Researcher: The surface this nanobody covers is a mostly helical patch of a Sphingomonadales flagellin, with nonpolar side chains bordered by charged ones. Numbering runs sequentially along each chain, without an antibody scheme.

The target is: MEFGGLSGMAMMHRTAPAEAYRSVEFDARIDGADRRELVSICFEQLVGALGTAIHADAIRDPALRSSSLSRAVSSILALEMGLIGDDPVVTAMRDLYARARSAILDSAARFEAEKLARIRADFQEIGAAMRAG

The starting binder is: QLQLVESGGGLVQAGGSMRLSCAASGFRKIFLFGWHRQAPGKQRELVAKILASDITYDDSVKGRFTISRDNTKNTVYLQMNSLKVEDTAVYYCAATIGRRSSSFEYWGQGTQVTVSS

Computed backbone of the complex, before any changes:
């Protein structure tokens, strides 16, 4: 669909998590190296979404907080769906992702900024380790 | 060279405590640390693993053992409390540095832990 000259007023919308997930699925020739790159992208999206949610809470913007938490949930679900197998690295990642998902969902009911900040820090640490290796 | 060196093993009475250390040299960042053990005549088994702040224990050691890591020293620890004779084994430190491998890539030489009744 062409975005022909209709509007200098077009609002920038955040990428919906479902669309990010479909983008990952659309790459039909994904292999191990491509999968690592997609995981890195999802990590960046999750870290960003959690950062925005924490910020939105601090400035008392519940709409932004809610939409950011939704993006975080979709990012973590995409990460979980990309895990295959039961080797030690995979099971460690699966456990981390499940714990993160639970904490994000709990924050939708009762926001816990410090808990989300620790999760964000963990994903930053793991992302740095993946890039260093 | 990438090396893992365990220390802290030895002889201890049942009910006692012991702390193992594993120093990682030559690594910049370690993705996943693990402790494994192998008792005489048995298969090597995972005892505990740690990924950032995410920790998993084997059921047989839950509540008695604590894994921790110090990223500034690139060191992982295993605090073992309420030791039992069945904890007697060679304990191995293990690590992987990235997601290229799905399992532990690097192993120490092991340290003997003997629990006497």
């Amino acid at each position: 669909m062409e975005f022909g000259g209709l509007s200098g007023m077009a609002m920038m919308h955040r990428t919906a998590p479902a669309e990010a997930y479909r983008s990952v699925e659309f790459d039909a020739r994904i292999d191990g190296a491509d999968r690592r790159e997609l995981v890195s992208i999802c990590f960046e999206q999750l870290v960003g979404a959690l950062g925005t949610a924490i910020h939105a809470d601090a400035i008392r913007d519940p709409a932004l907080r809610s939409s950011s938490l939704s993006r975080a949930v979709s990012s973590i679900l995409a990460l979980e769906m990309g895990l295959i197998g039961d080797d030690p690295v995979v099971t460690a990642m699966r456990d981390l992702y499940a714990r993160a998902r639970s904490a994000i969902l709990d924050s939708a009911a009762r926001f816990e900024a410090e808990k989300l900040a620790r999760i964000r820090a963990d994903f930053q640490e793991i992302g740095a380790a993946m890039r260093a290796g | 060279q990438l090396q893992l060196v365990e220390s802290g093993g030895g002889l201890v009475q049942a009910g006692g405590s012991m702390r193992l250390s594993c120093a990682a040299s030559g690594f910049r960042k370690i993705f996943l640390f693990g402790w494994h053990r192998q008792a005489p005549g048995k298969q090597r088994e995972l005892v505990a693993k740690i990924l950032a702040s995410d920790i998993t224990y084997d059921d047989s050691v839950k509540g008695r053992f604590t894994i921790s890591r110090d990223n500034t020293k690139n060191t992982v620890y295993l605090q073992m409390n309420s030791l039992k004779v069945e904890d007697t084994a060679v304990y191995y430190c293990a690590a992987t540095i990235g997601r290229r491998s799905s399992s532990f890539e690097y192993w120490g030489q092991g340290t003997q832990v003997t629990v006497s009744s």

How do they meet?

Modeller: All structures and binding outcomes here come from computation, not measurement. Binder Phe31 in CDR1 and Leu51 in CDR2 together cover target Val89, Ala92, Met93, Leu96, Ile126 and Met130, while CDR3 lies along target Asp87 to Val89. Each variant is compared with the template, the best design so far.

Researcher: What does p.Ala52Arg/p.Ser102Tyr do?

Modeller: It is predicted to weaken binding greatly. In the template, CDR2 Ala52 fits against target Asp122, Glu125 and Ile126, while CDR3 Ser102 hydrogen-bonds to target Asp87 and the Val89 backbone. The variant has no reliable placement, and the two effects cannot be separated.

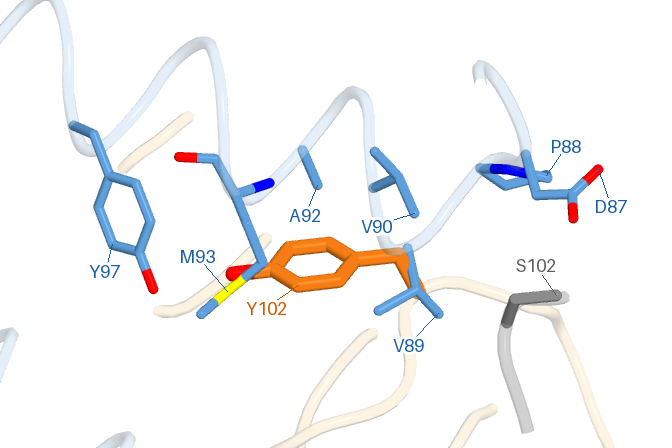
The p.Ser102Tyr replacement is overlaid on the template pose near target Asp87, Val89 and Val90, with the old side chain gray, the new orange and the target blue. Dashes in these pictures mark polar contacts in a single prediction; a bond that most other predictions lack is treated as absent in the text.

Researcher: And p.Ser101Gly, in CDR3?

Modeller: Predicted binding is essentially unchanged, so the template stays. Binder Ser101 only grazes target Val89 and glycine makes no lasting contact, suggesting that this side chain contributes little.

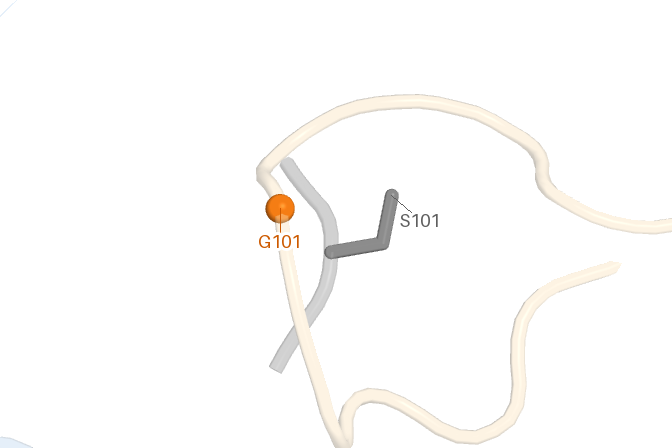
The p.Ser101Gly replacement has no target residue near enough to draw.

Researcher: How does p.Ala52Lys/p.Ser102Ile fare?

Modeller: It is expected to be a far weaker binder, with no dependable pose. Lysine might seem suited to target Asp122 and Glu125, but may not fit where alanine sits. Isoleucine also lacks serine's hydroxyl for bonding to target Asp87. Either could matter.

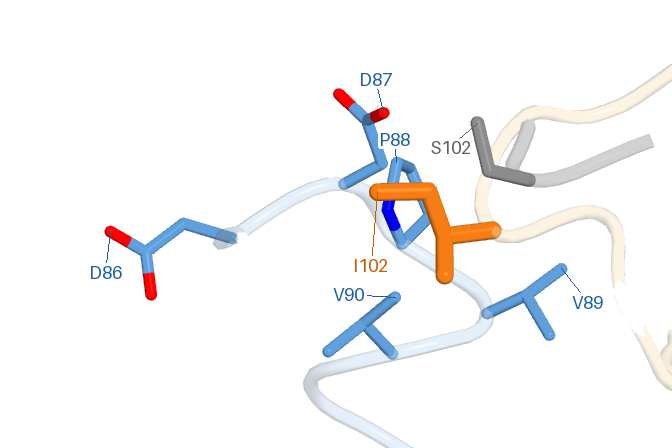
The p.Ser102Ile replacement is overlaid on the template pose beside target Asp87, Pro88 and Val89.

Researcher: What about p.Ala52Tyr alone?

Modeller: Predicted binding is sharply reduced. No trustworthy pose emerges, but this variant does isolate binder position 52. Alanine's methyl group already rests against the target helix bearing Glu125 and Ile126, so an aromatic ring probably has too little room.

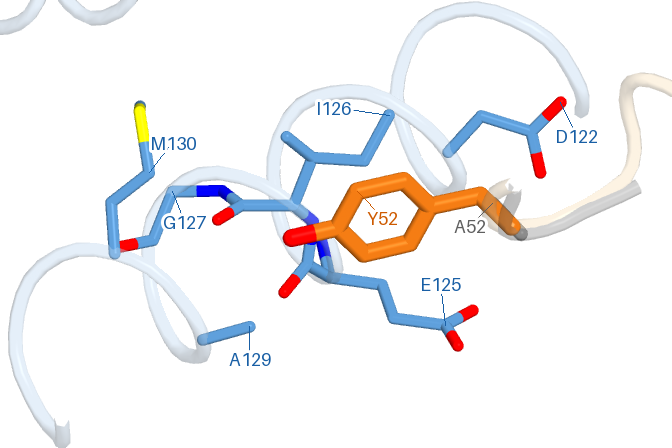
The p.Ala52Tyr replacement is overlaid on the template pose against target Asp122, Glu125 and Ile126.

Researcher: What happens with p.Phe31Tyr/p.Ala52Glu?

Modeller: The pair is predicted to weaken binding severely, leaving the pose uncertain. Binder Phe31 lies on target Val89, Met93, Ile126 and Met130, where an added hydroxyl could be costly to bury. Glutamate brings bulk and negative charge toward target Asp122 and Glu125. Both explanations are inferences.

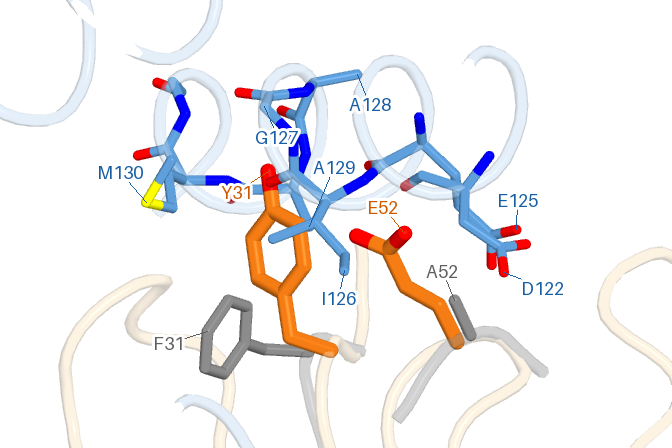
The p.Phe31Tyr/p.Ala52Glu replacements are overlaid on the template pose near target Asp122, Glu125, Ile126 and Met130.

Researcher: And p.Leu32Val/p.Ser102Thr?

Modeller: This is expected to be a much weaker binder. CDR1 Leu32 and CDR3 Ser102 both meet target Val89 in the template. Their replacements keep similar chemistry but branch next to the backbone, which might disturb the fit. Without a credible pose, the cause stays open.

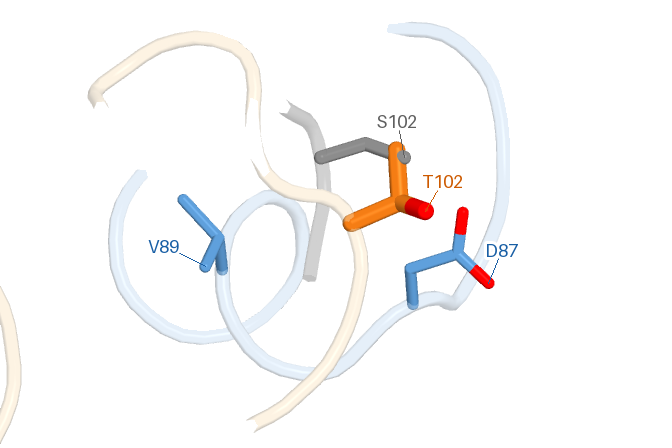
The p.Ser102Thr replacement appears with target Asp87 and Val89.

Researcher: What comes of p.Arg99Leu/p.Ser102Glu, both in CDR3?

Modeller: Predicted binding is reduced. Leucine keeps arginine's contact with target Met130 and adds Met93. Glutamate, however, puts a negative charge beside target Asp87, and serine's hydrogen bonds disappear. Binder Lys49 also trades its hydrogen bonds to target Pro88 and Thr91 for a salt bridge with Asp95. The repulsion and lost bonds plausibly outweigh the gains.

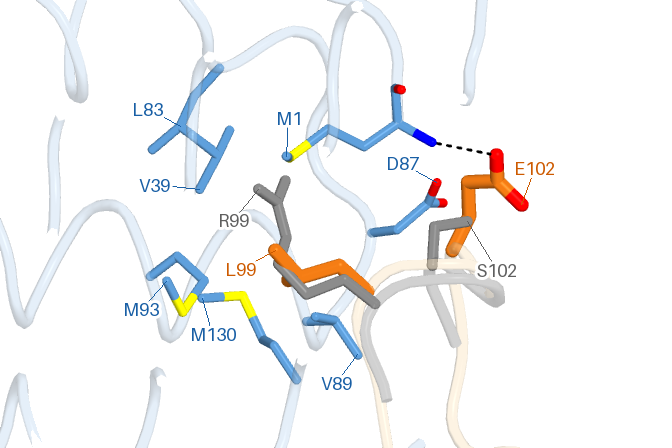
The p.Arg99Leu/p.Ser102Glu replacements appear with target Asp87, Val89, Met93 and Met130.

Researcher: What does p.Ile55Pro do in CDR2?

Modeller: It is predicted to strengthen binding, and this variant becomes the template. Isoleucine has no consistent target contact, whereas the backbone of Pro55 accepts a hydrogen bond from target Arg99. Binder Asp54 gains a bond to the target Leu96 backbone, though binder Lys49 loses its bond to target Pro88. Proline restricts backbone rotation and may hold the loop in a suitable shape.

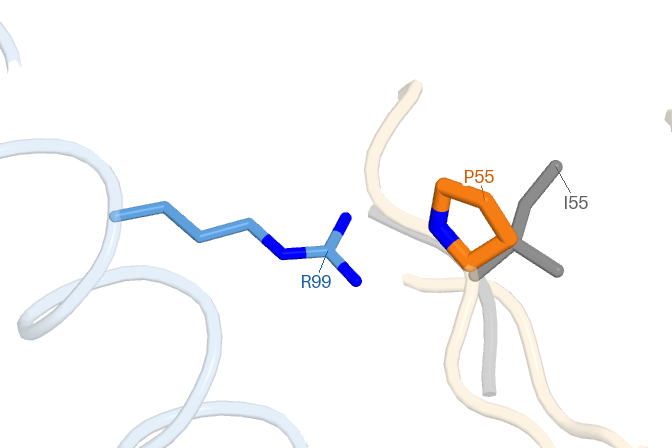
The p.Ile55Pro replacement appears beside target Arg99.

Researcher: With Pro55 in place, how about p.Phe104Tyr?

Modeller: Predicted binding is greatly reduced. CDR3 Phe104 rests on target Pro88, a common pairing of aromatic and proline rings. Tyrosine adds only a hydroxyl, yet the variant cannot be placed with confidence. The contacts do not explain so large an effect.

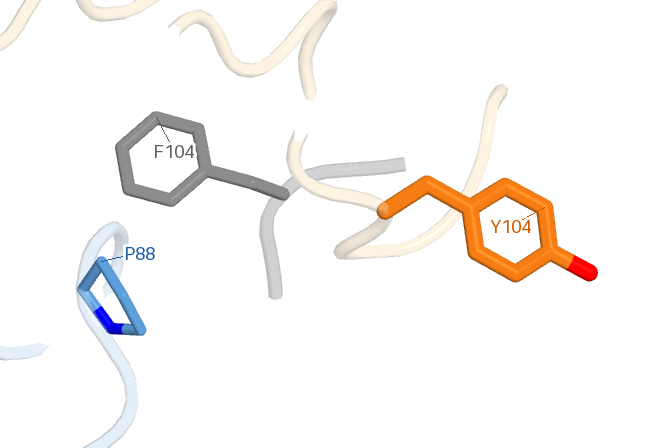
The p.Phe104Tyr replacement appears beside target Pro88.

Researcher: And p.Lys49Asn/p.Arg100Gln?

Modeller: That variant is expected to be a weaker binder. CDR2 Lys49 hydrogen-bonds to target Thr91 and lies against Ala92, while the shorter asparagine merely brushes Pro88 and Ala92. In CDR3, glutamine relieves a like-charge pairing with target Arg36 but loses arginine's bond to the target Gly133 backbone. Lost reach may be the cost at either position.

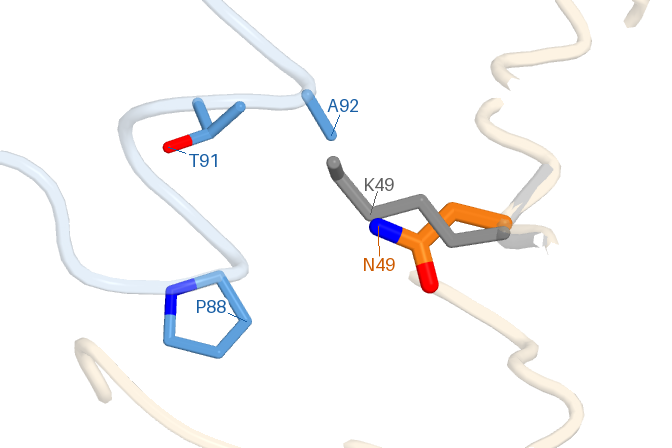
The p.Lys49Asn replacement appears with target Pro88, Thr91 and Ala92.

Researcher: What about p.Lys49Asn/p.Ala52Asn?

Modeller: It is predicted to weaken binding greatly, and no convincing pose results. Besides removing the lysine that reaches target Thr91, it puts a larger, polar group where alanine meets target Asp122 and Ile126. Crowding would fit the earlier position 52 variants.

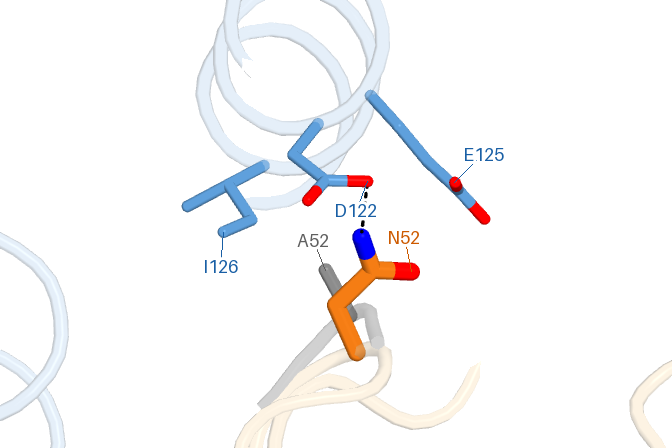
The p.Ala52Asn replacement appears with target Asp122, Glu125 and Ile126.

Researcher: How does the neighbouring p.Ser53Tyr fare?

Modeller: A far weaker binder is expected. Binder Ser53 hydrogen-bonds to target Asp122. Tyrosine also has a hydroxyl, but carries it much farther out on a bulky ring, so it probably cannot take serine's place. The pose is too uncertain to confirm this.

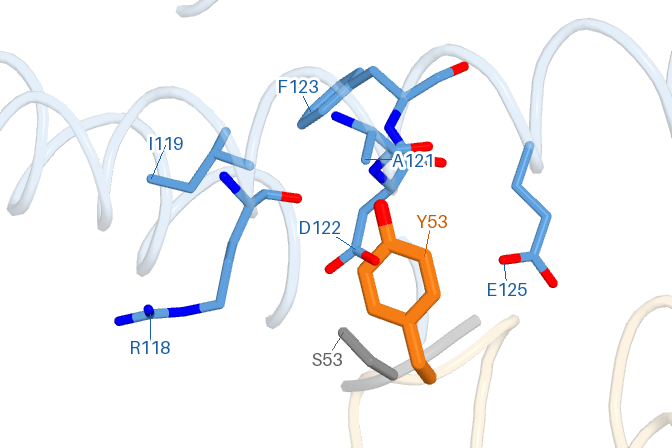
The p.Ser53Tyr replacement is overlaid on the template pose near target Arg118, Asp122 and Glu125.

Researcher: What happens with p.Asp54Phe/p.Ser102Tyr?

Modeller: Predicted binding is improved, and both replacements join Pro55 in the template. CDR2 Asp54 forms a salt bridge with target Arg99 and a bond to the Leu96 backbone, but sits near the like charge of target Asp95. Phenylalanine gives up those bonds, removes the repulsion and lies across the same residues.

Binder Tyr102 keeps the backbone bond to target Val89 and spreads over Asp87, Val89 and Val90, while binder Ser103 takes over hydrogen bonding to Asp87. Neither replacement can be credited alone. Since tyrosine is accommodated here, Arg52 looks the likelier problem in the first variant.

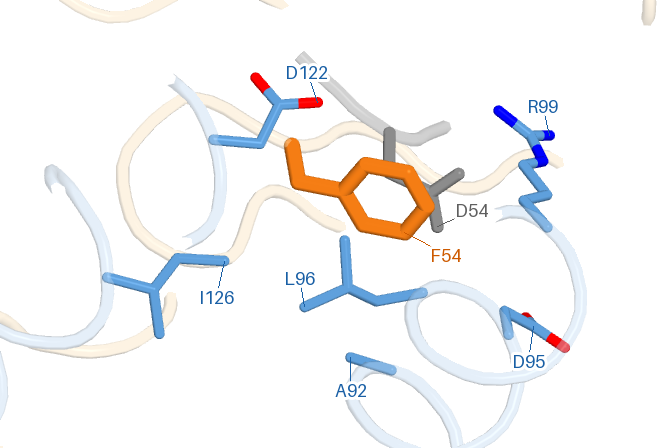
The p.Asp54Phe replacement appears with target Asp95, Leu96 and Arg99.

Researcher: On that template, what does p.Ser103Phe do?

Modeller: It is predicted to weaken binding sharply. The ring contacts target Asp87 and Pro88, but serine's hydrogen bond to Asp87 is gone, and binder Ala52 loses contact with target Ile126. Nonpolar contact seems a poor substitute for a polar partner beside this carboxylate.

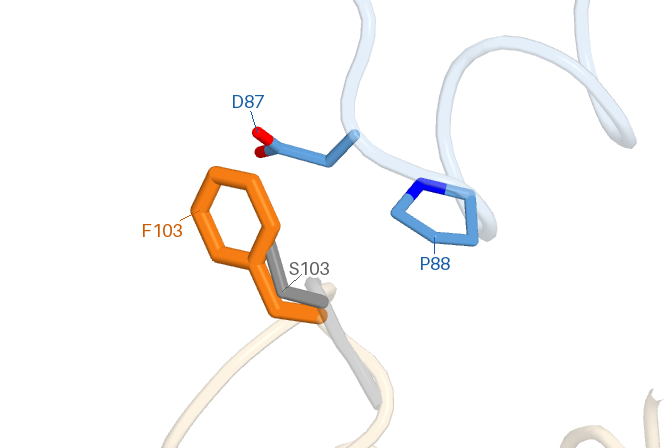
The p.Ser103Phe replacement appears with target Asp87 and Pro88.

Researcher: And p.Tyr102Gln/p.Ser103Phe?

Modeller: Predicted binding is again greatly reduced. Glutamine touches only target Asp87, losing tyrosine's cover of Val89 and Val90 and the backbone bond. Binder Phe103 just skims target Pro88 and lacks serine's bond to Asp87. This stretch of CDR3 appears to loosen from the target.

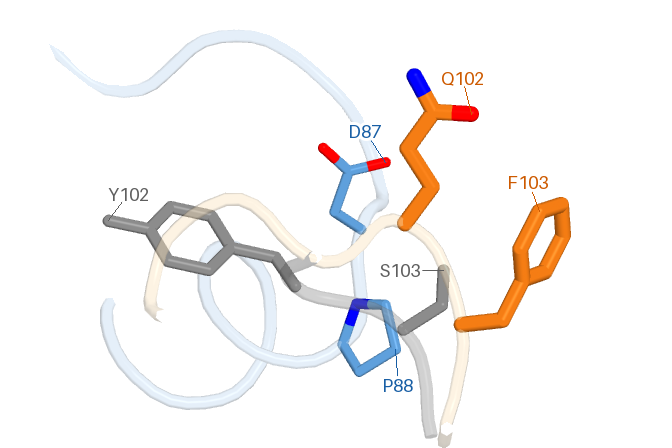
The p.Tyr102Gln/p.Ser103Phe replacements appear near target Asp87 and Pro88, with the old binder overlaid on the new pose.

Researcher: What comes of p.Leu51Ile?

Modeller: It is expected to be a weaker binder. Both side chains contact target Ala92, Met93 and Ile126, but binder Phe31 loses target Met93, and hydrogen bonds rearrange around target Asp122 and Glu125. Moving the branch point may unsettle the neighbouring packing, though the contacts give no firm explanation.

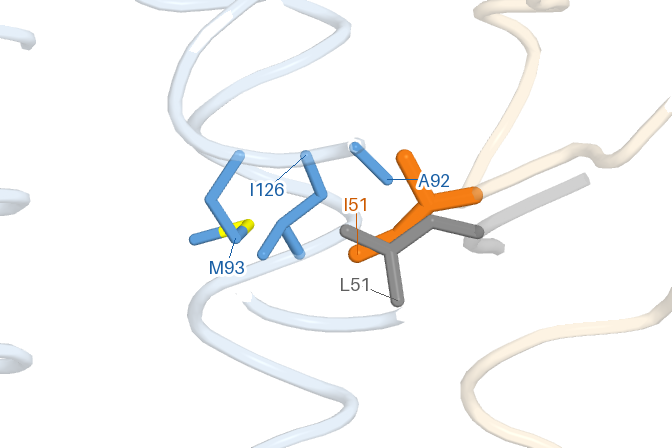
The p.Leu51Ile replacement appears with target Ala92, Met93 and Ile126.

Researcher: How about p.Arg99Ser/p.Phe104Leu?

Modeller: The pair is predicted to weaken binding severely. Binder Arg99 hydrogen-bonds to the backbone of target Gly133, whereas serine only grazes target Arg36 and Met130. Leucine loses phenylalanine's hold on target Pro88. Binder Tyr102 and Ser103 also lose their hydrogen bonds, suggesting a disturbance across CDR3, so neither replacement is kept.

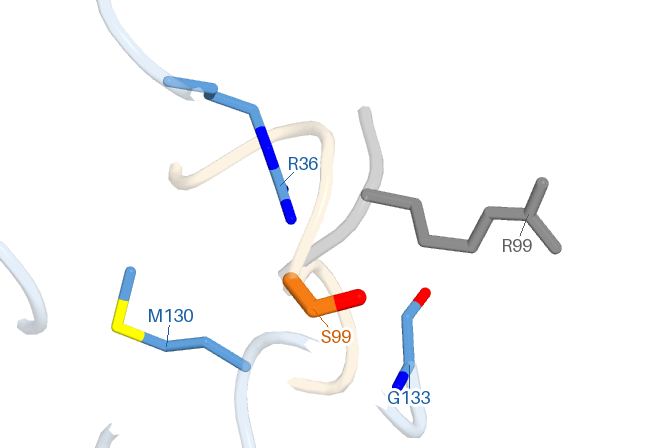
The p.Arg99Ser replacement appears with target Arg36, Met130 and Gly133.

Researcher: Which design is best overall?

Modeller: The one carrying p.Asp54Phe/p.Ile55Pro/p.Ser102Tyr. It is expected to be a far stronger binder than the start, with moderate confidence in its modelled interface.

Its sequence is: QLQLVESGGGLVQAGGSMRLSCAASGFRKIFLFGWHRQAPGKQRELVAKILASFPTYDDSVKGRFTISRDNTKNTVYLQMNSLKVEDTAVYYCAATIGRRSYSFEYWGQGTQVTVSS

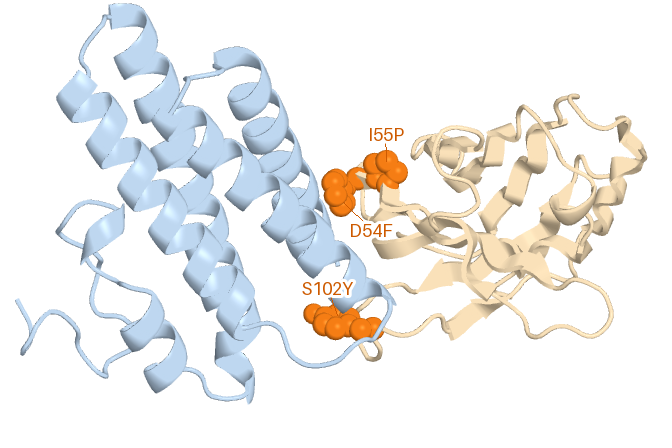
The final complex shows the target in pale blue and the binder in pale orange, with p.Asp54Phe/p.Ile55Pro/p.Ser102Tyr as orange spheres.

Researcher: What does this target want from a binder?

Modeller: The predictions favor a nonpolar centre, with binder Phe31, Leu32 and Leu51 over target Val89, Ala92, Met93, Ile126 and Met130. Around it they favor aromatic rings: binder Phe104 on target Pro88 and, as a pair, Phe54 by target Leu96 and Tyr102 by target Val89 and Val90. Proline suits binder position 55, perhaps by shaping CDR2.

They also favor keeping the polar partners. The long binder Lys49 and Arg99 reach target Thr91 and Gly133, the small binder Ser53 and Ser103 bond to target Glu125 and Asp87, and the binder backbone at 102 pairs with target Val89.

They argue against enlarging binder Ala52, putting rings at 53 or 103 and, less directly, placing negative charge beside the target's acidic residues. Even conservative replacements of binder Leu51 and Phe104 are predicted to weaken binding, so shape appears to matter as well as chemical class.